# Shaping a nanobody to a DNA methyltransferase

A surface that mixes oily side chains, charged groups and exposed backbone poses a chemical problem. A binder must cover the nonpolar parts closely while giving a partner to the polar groups it takes out of water. The site here, on an adenine-specific, site-specific DNA methyltransferase, presents that mixture across helices, strands and loops, and the binder is a 125-residue nanobody. All structures and binding effects described below are computed, and none has been tested by experiment.

Target sequence: MQVKSKQRVADFGEVYTNEREVNAMLDLVKDQTTNPDKTFLEPACGTGNFLVEILRRKLEAVAKRHRKIQTDYELYAVISVGSLYGIDILEDNVRECRKRLLAIFTQHYQSQFPKTYQEKCIRSAEVILSKNILHGDALELKTVKDKKDIVFTEWKPSGKQLQRRDFVYDELVNKNYDADAPEYSDEGNKPEVFKSIKDYPPIHFLELGNDNTL

Starting nanobody: QVQLVESGGGSVQAGGSLRLSCAASGSTSSIAIMGWFRQAPGKEREGVAALITGSGSTYYADSVKGRFTVSLDNAKNTVYLQMNSLKPEDTALYYCAAKSITSYKNGFYALTYYWGQGTQVTVSA

Computed backbone of the complex, before any changes:
């Protein structure tokens, strides 16, 4: 057995919390960490040492490309949060990971727009984190409390709206996801990466805190 | 998928040396970090040494710096831990671990951990 115990899934980042060491590890994929559309999922994320550094890198890239128009920065900063997923077996770790990620988002956003930032934007990031950083058992592929399938939400921009779809983590990890499949079918259609189990109505990215799906 | 198998553990007197090996199989090109953790009886698991596979950069816990060396043989997909000047405090179950970055189409990346079963190191006073 590769992993037999919940205690044995501890994150390298939890052991090596030095920022330089975490960043050296992330430099192997650094061109991907600056793209807000590239999605990162970390099972056993701990308190988020790797996810925090990925978010910092994404937000710096967002500022470089979008700082001139506040709503563009806000959209792509929110999308950057939406591109990060984590699972941890310890509820305290999940809460701390969400808190750290929200703090990084808020501090960076307020540094860019200290007089005009919107609380709605921060609330939208908080909503996303509640859906994307989950209290779960990544080995059993189940939530801890009620032992249901771990479900994540995909957040895609369409103009200033978000298209949202739920997907099952187990299906991403274990089912017919074929990395060798062609990008397009013989008829030119893109293959599905995962199967959606629920689609939500589109919503403006600033209005996630007012959505009754919370 | 990645599988890790440790070997090379054993008993040695203080001041002695051991070399641990960890052979990786499966999707080894996706491994970004390989390293060693240890757990002594009644203690929490702690990191010992790590190696970034692409750059060759290495990192060590303060308690082993200067005594332990981590290295990688790419041809064998095997990471080594050379342990010199061993102390009774180094007695522990040593685990090989890897962090893999798996790229899915449409830009989805997973940061996945893999662990070996562990190999015992015992250092007599």
């Amino acid at each position: 057995m590769q992993v037999k115990s919940k205690q044995r899934v501890a994150d390298f980042g939890e052991v090596y919390t030095n920022e330089r060491e975490v960043n050296a590890m992330l430099d192997l994929v650094k061109d991907q960490t600056t793209n807000p559309d590239k999605t990162f999922l970390e099972p056993a994320c701990g308190t988020g040492n790797f996810l925090v550094e990925i978010l910092r890198r994404k937000l710096e890239a967002v500022a470089k490309r979008h700082r001139k128009i506040q709503t563009d920065y806000e959209l792509y900063a929110v999308i950057s949060v939406g591109s990060l997923y984590g699972i941890d077996i310890l509820e305290d770790n999940v809460r701390e990971c969400r808190k750290r990620l929200l703090a990084i988002f808020t501090q960076h956003y307020q540094s860019q727009f200290p007089k005009t930032y919107q609380e709605k934007c921060i609330r939208s990031a908080e909503v996303i984190l509640s859906k994307n950083i989950l209290h779960g058992d990544a080995l059993e592929l189940k939530t801890v409390k009620d032992k249901k399938d771990i479900v994540f939400t995909e957040w895609k921009p369409s103009g200033k709206q978000l298209q949202r779809r739920d997907f099952v983590y187990d299906e991403l990890v274990n089912k017919n996801y074929d990395a060798d499949a062609p990008e397009y079918s013989d008829e030119g259609n893109k293959p599905e990466v995962f199967k959606s189990i629920k689609d939500y109505p589109p919503i403006h990215f600033l209005e996630l805190g007012n959505d009754n799906t919370l | 998928q990645v599988q890790l198998v440790e070997s090379g553990g054993g008993s040695v007197q203080a001041g002695g040396s051991l070399r641990l090996s960890c052979a990786a199989s499966g999707s080894t090109s996706s491994i970004a970090i390989m390293g060693w953790f240890r757990q002594a009886p009644g203690k929490e698991r702690e990191g010992v040494a790590a190696l970034i596979t692409g750059s060759g950069s290495t990192y060590y816990a303060d308690s082993v710096k200067g005594r332990f060396t981590v290295s990688l043989d790419n041809a064998k997909n095997t990471v080594y831990l050379q342990m010199n000047s061993l102390k009774p405090e180094d007695t522990a179950l040593y685990y090989c671990a890897a962090k893999s970055i798996t790229s899915y189409k449409n830009g989805f990346y997973a940061l996945t951990y893999y662990w070996g079963q562990g190999t015992q190191v015992t250092v007599s006073a």

Numbering runs sequentially along each chain, without an antibody numbering scheme. Target residues are always labeled as such, and all others belong to the nanobody.

In the starting model, the CDR3 loop lies along target T39 to E42, while CDR1, CDR2 and the framework meet helical residues such as target F12, E21 and M25. Each step mutates the parent sequence, meaning the best design so far, and is judged against it.

## Step 1: G107V

G107V is a probable impairment to binding. In the parent, this CDR3 glycine forms a backbone hydrogen bond with target T39, but the valine variant cannot be placed reliably on the target. A side chain that branches so near the backbone may crowd the site or restrict the bend of the loop.

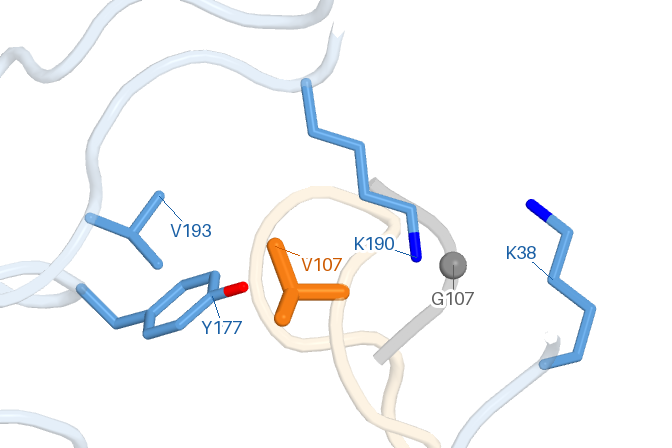
G107V near target K38, Y177, K190 and V193, with the old side chain in gray, the new one in orange and target residues in blue. The close-ups each come from a single predicted structure, whose polar contacts are dashed; the discussion ignores those that don't recur across predictions.

## Step 2: Y114P

Judged against the parent sequence, the Y114P variant's predicted hold is neither firmer nor looser. Neither residue keeps steady contact with the target from this CDR3 position. The nanobody nevertheless shifts: K99 loses its salt bridge to target E42 and its contact with target F50, while A32, I33 and F37 find new contacts that may compensate. The parent is retained.

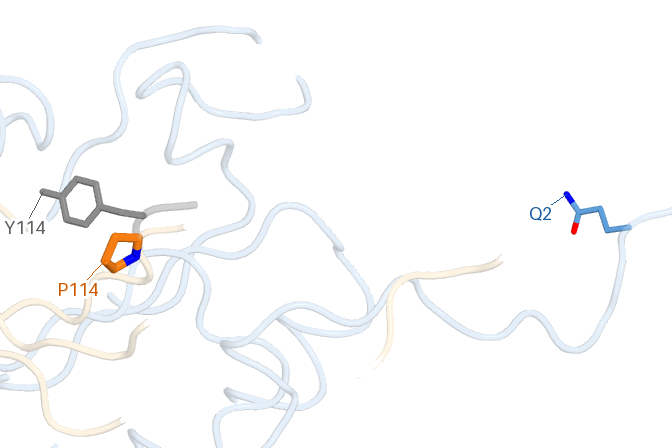
Y114P with target Q2.

## Step 3: I52V

The I52V variant brings no predicted gain or loss. In CDR2, isoleucine rests against target M25, whereas valine, one carbon smaller, meets target A24 in a shifted pose. Framework R45 also reaches target V9. One nonpolar contact seems to substitute for another, and I52 stays.

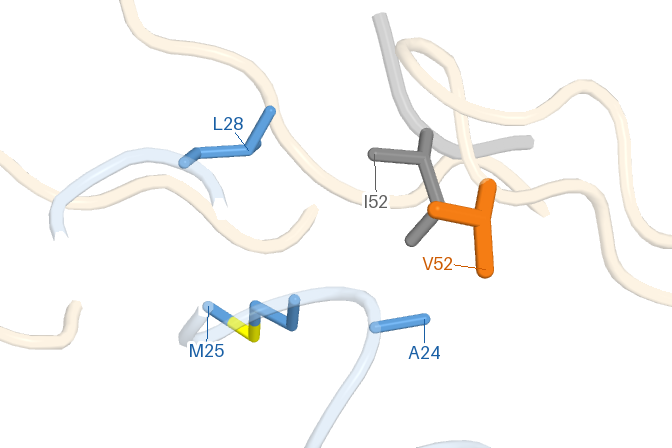
I52V beside target A24, M25 and L28.

## Step 4: K99G

The modeled grip of the K99G variant loosens. This CDR3 lysine does two jobs: its hydrocarbon stem lies against target F12 and F50, and its charged tip pairs with target E42. Glycine can do neither, which plausibly explains why the variant has no dependable binding position.

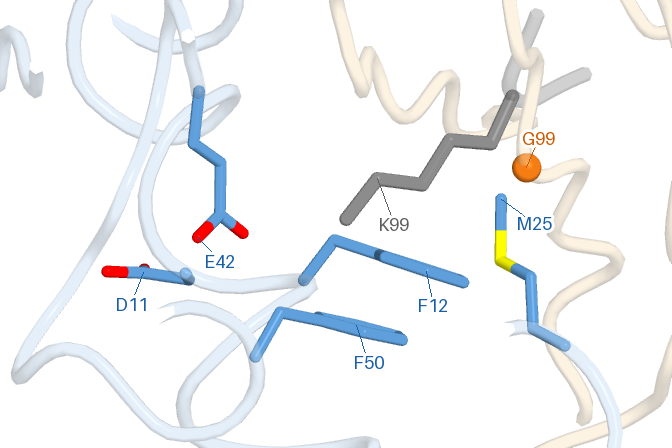
K99G among target D11, F12, M25, E42 and F50.

## Step 5: L111G and Y113R

For L111G with Y113R, predicted binding is sharply down. In the parent's CDR3, L111 forms a backbone hydrogen bond with target L41 and touches target E42, while Y113 hydrogen-bonds to target E42 and touches target A44. The variant's placement is uncertain. Glycine may make the paired backbone too flexible, and arginine may fit poorly in place of a ring, but their effects cannot be separated.

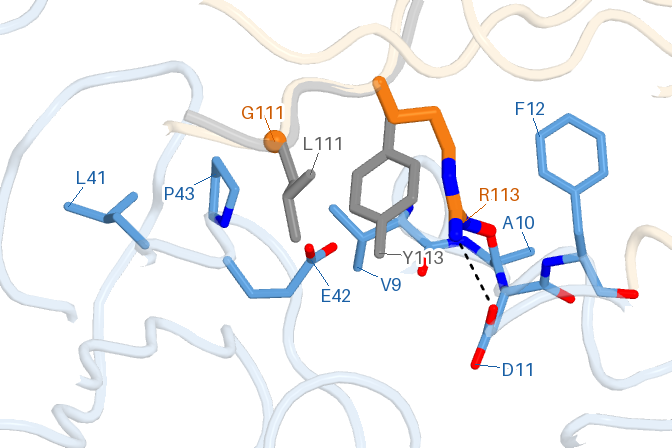
L111G and Y113R near target D11, F12, L41, E42 and P43.

## Step 6: A97M and K99I

A97M with K99I is expected to leave the nanobody a weaker binder. Both CDR3 positions originally contact target F12, and the variant settles into no reliable pose. Isoleucine, like glycine in step 4, cannot offer target E42 a positive charge. That is a plausible shared cause, although the larger methionine could also crowd target F12.

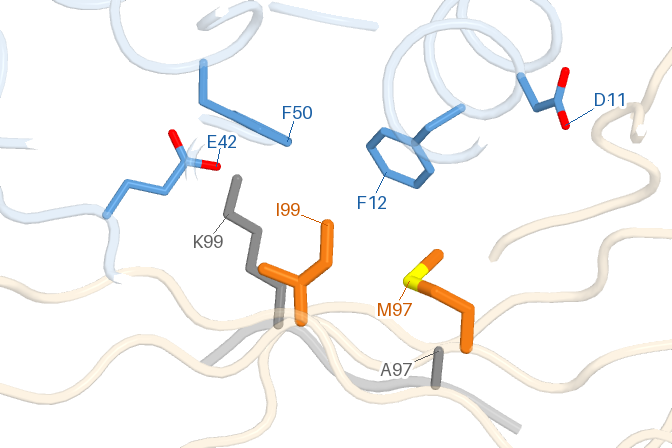
A97M and K99I beside target D11, F12, E42 and F50.

## Step 7: G54S

G54S is probably a wash for binding. This CDR2 glycine only grazes target L28, and serine makes no lasting contact, so its hydroxyl has no evident partner on the target. Elsewhere Y109 gains a contact with target V29, but the parent stands.

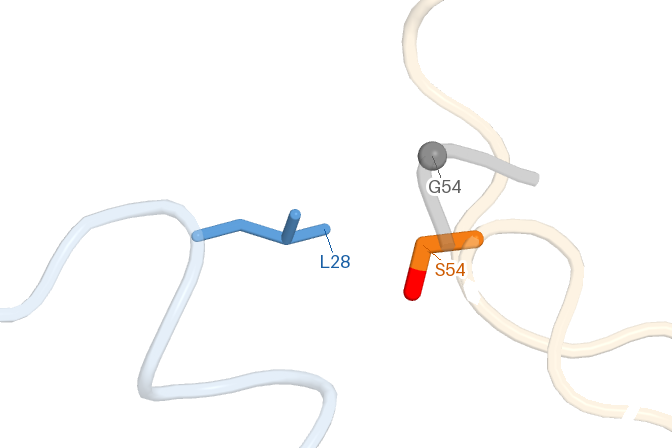
G54S near target L28.

## Step 8: Y109R

Compared with the parent sequence, the Y109R variant has a looser predicted hold. This CDR3 tyrosine lies against target Q32, K38 and F40, and its backbone hydrogen-bonds to target T39 and L41. With arginine, no trustworthy pose emerges. A flexible, positive side chain may be a poor match for a niche bordered by a phenyl ring and a lysine.

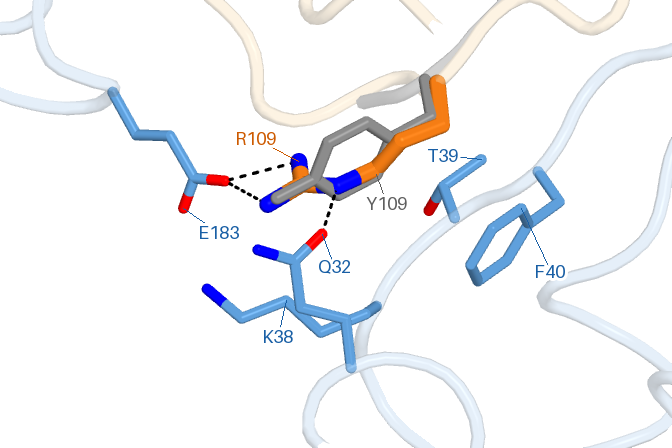
Y109R among target Q32, K38, T39 and F40.

## Step 9: I52P and F108Y

The variant carrying I52P and F108Y is predicted to break even, and is not kept. Proline only brushes target Y16 and M25, where isoleucine sat firmly against the latter. In CDR3, Y108 keeps target T39 and L172, gives up target L41 and F167, and gains target F194 and a hydrogen bond to target E154. As the pose shifts, L51 and S57 form hydrogen bonds with target Y16. Gains and losses appear to cancel.

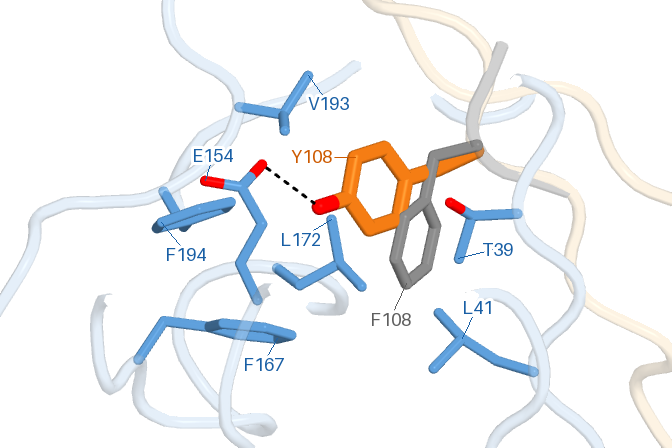
F108Y among target T39, L41, E154, F167, L172 and F194.

## Step 10: F108W and Y113E

With F108W and Y113E, the modeled grip tightens. Tryptophan keeps target T39, F167 and L172, loses target L41, and adds target Y85 and F194, so its broader ring seems to suit this aromatic pocket. Glutamate gives up the hydrogen bond to target E42 and lies against target F12, close to the like charge of target D11, which would ordinarily be unfavorable.

The pose also shifts, bringing framework F37 against target D11 and R45 against target V9 and A10. Tryptophan offers the simpler explanation, but neither mutation is tested alone. Both enter the parent sequence.

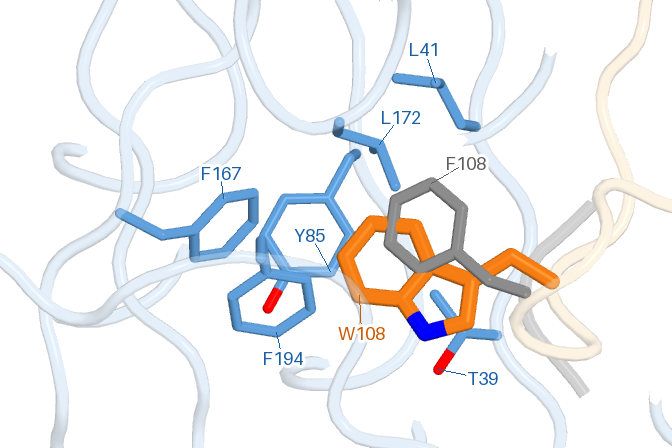
F108W among target T39, L41, Y85, F167, L172 and F194.

## Step 11: N106T and T112E

For N106T with T112E, predicted binding is flat. In CDR3, threonine keeps asparagine's contact with target V193 and adds target L172, while glutamate reaches target P43 from a previously unengaged position. However, R45 loses target V9 and A10, and K105 loses target N176. Local gains need not improve the whole interface, and the pair is set aside.

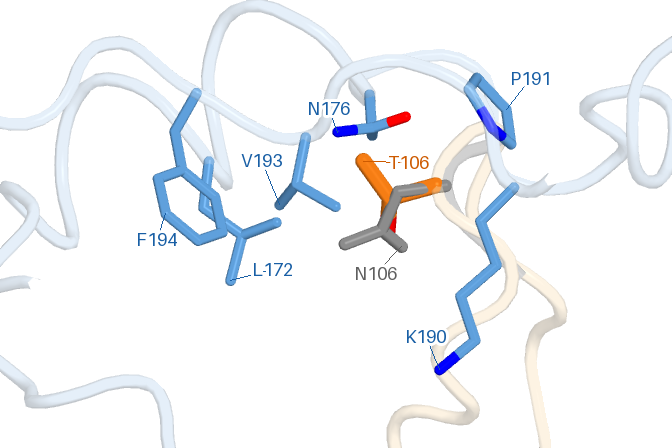
N106T near target L172, N176, V193 and F194.

## Step 12: G35S and Y109L

G35S with Y109L is expected to give an equally good binder. In CDR1, serine hydrogen-bonds to target Y16, where glycine merely skimmed target F12. Leucine preserves tyrosine's contacts with target V29, Q32, K38 and F40, along with the backbone pairing, which suggests that nonpolar bulk can serve here without a ring. The pose shifts, I33 and F37 lose target F12, and the parent is unchanged.

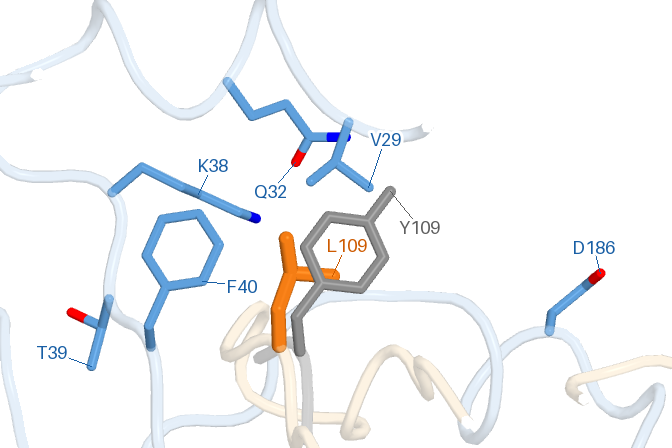
Y109L among target V29, Q32, K38, T39 and F40.

## Step 13: I101R

I101R probably impairs binding. This CDR3 isoleucine covers a nonpolar patch of target M25, L26 and V29, of which arginine retains only target V29. The shifted pose gives R45 a salt bridge to target D11, but that apparently does not repay the loss of hydrophobic packing.

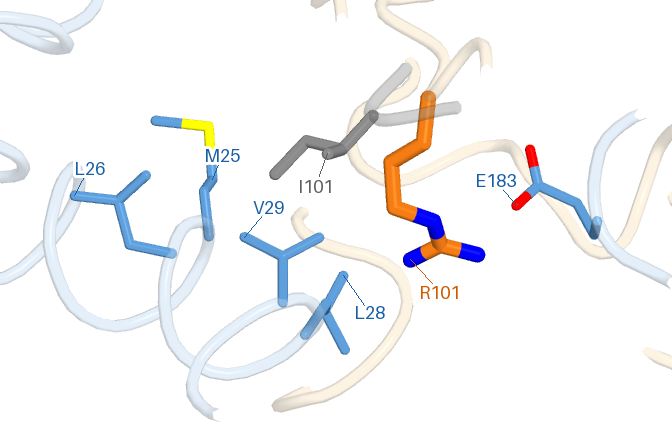
I101R beside target M25, L26, L28 and V29.

## Step 14: A32Y and Y109H

Against the parent sequence, the variant with A32Y and Y109H is predicted to hold more loosely. In CDR1, tyrosine contacts target L28 instead of alanine's partner, target M25. Histidine keeps the backbone pairing and hydrogen-bonds to target Q32, but loses target V29 and K38. Its polarity may suit the niche less well than tyrosine or leucine, though the added bulk at position 32 could equally be responsible.

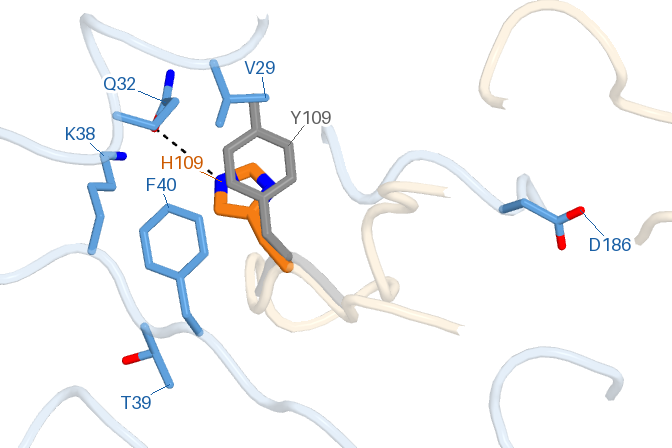
Y109H among target V29, Q32, K38, T39 and F40.

## Step 15: Y104T

The Y104T variant shows neither gain nor loss in predicted binding. This CDR3 tyrosine contacts target L41, L172 and N176, whereas threonine makes only a glancing contact with target Y177. W108 picks up target L41, perhaps covering part of the loss, but the contacts do not fully explain the tolerance. Y104 remains.

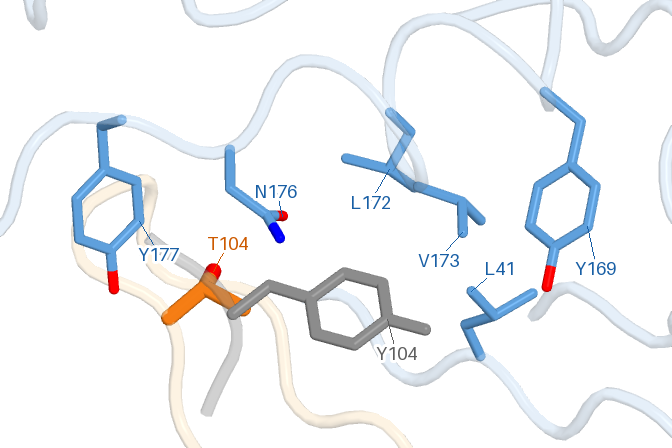
Y104T near target L41, L172, N176 and Y177.

## Step 16: L111I

The computed grip of the L111I variant neither tightens nor loosens. Isoleucine keeps both the backbone hydrogen bond with target L41 and the contact with target E42. Unlike the glycine of step 5, it preserves nonpolar bulk, and the position of its branch seems to matter little. The parent keeps leucine.

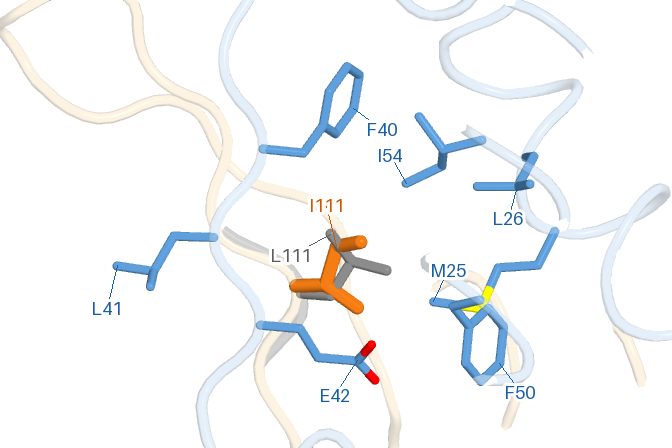
L111I among target F40, L41, E42, F50 and I54.

## Step 17: I33A

For I33A, predicted binding is up by a large margin. This CDR1 isoleucine contacts target F12, Y16 and M25, and alanine still reaches target F12 and M25 with only a methyl group. Elsewhere, L51 gains a backbone hydrogen bond to target Y16, and Q1 and S27 gain hydrogen bonds to target D178, although I101 loses target M25, and G107 and Y109 loosen their contact with target K38.

A reasonable inference is that isoleucine is too bulky here, and that trimming it lets the surrounding surfaces fit better. I33A joins the parent sequence.

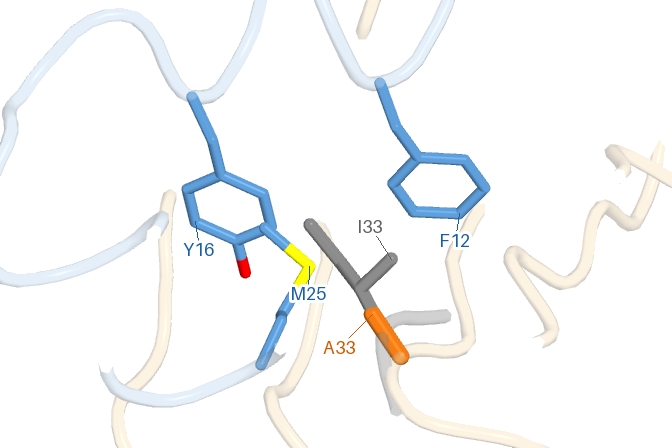
I33A beside target F12, Y16 and M25.

## Step 18: G107S

G107S is predicted to leave the nanobody an equally good binder. Where glycine now only brushes target K38, serine rests against it, hydrogen-bonds to it, and pairs with the backbone of target T39. In exchange, Q1, S27 and S103 lose hydrogen bonds to target D178 and A179. A small polar residue seems to fit where valine, in the earlier parent, did not, but it is not adopted.

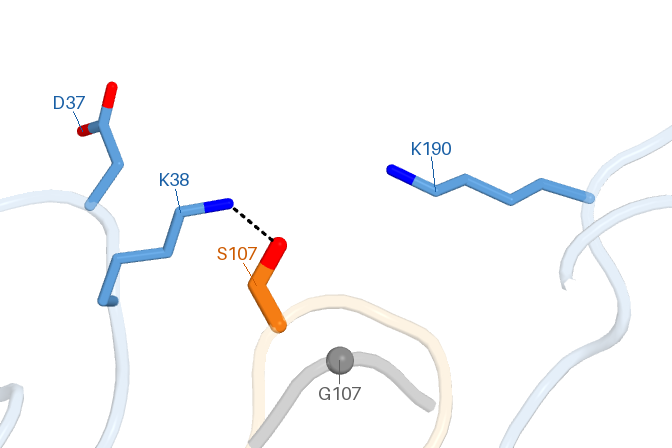
G107S near target D37, K38 and K190.

## The resulting design

The best design is the variant from step 17, carrying I33A, F108W and Y113E. It is predicted to bind far better than the starting nanobody, and its interface is modeled with confidence.

Final sequence: QVQLVESGGGSVQAGGSLRLSCAASGSTSSIAAMGWFRQAPGKEREGVAALITGSGSTYYADSVKGRFTVSLDNAKNTVYLQMNSLKPEDTALYYCAAKSITSYKNGWYALTEYWGQGTQVTVSA

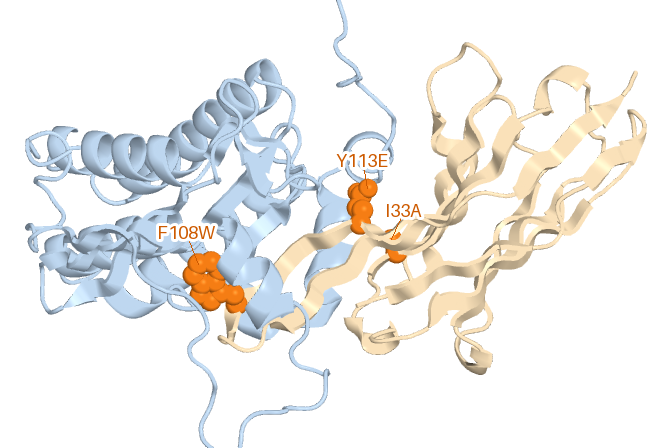
The final complex, with the target in pale blue, the nanobody in pale orange and side chains that differ from the start as orange spheres.

## What this target wants from a binder

The predictions favor a CDR3 that pairs its backbone with target T39 and L41 through positions 109 and 111. These positions suit largely nonpolar side chains: tyrosine or leucine at 109, and leucine or isoleucine at 111. Nearby, a large aromatic at 108 fills the pocket of target Y85, F167 and L172. Tryptophan is the favored choice, though its benefit is seen only together with E113.

On the helical side, the models favor lysine at 99, spanning target F12 and F50 while pairing with target E42, and a hydrophobic residue at 101 against target L26 and V29. Position 33, facing target F12 and M25, does best small, and alanine there gives the largest predicted gain. Positions 52, 54, 104 and 114 tolerate the substitutions tried.

The predictions argue against removing K99, putting arginine at 101 or 109, or placing valine at 107. They also disfavor L111G with Y113R and A32Y with Y109H, without showing which member of each pair is responsible. Throughout, an added contact is worth having only if the rest of the interface keeps its fit.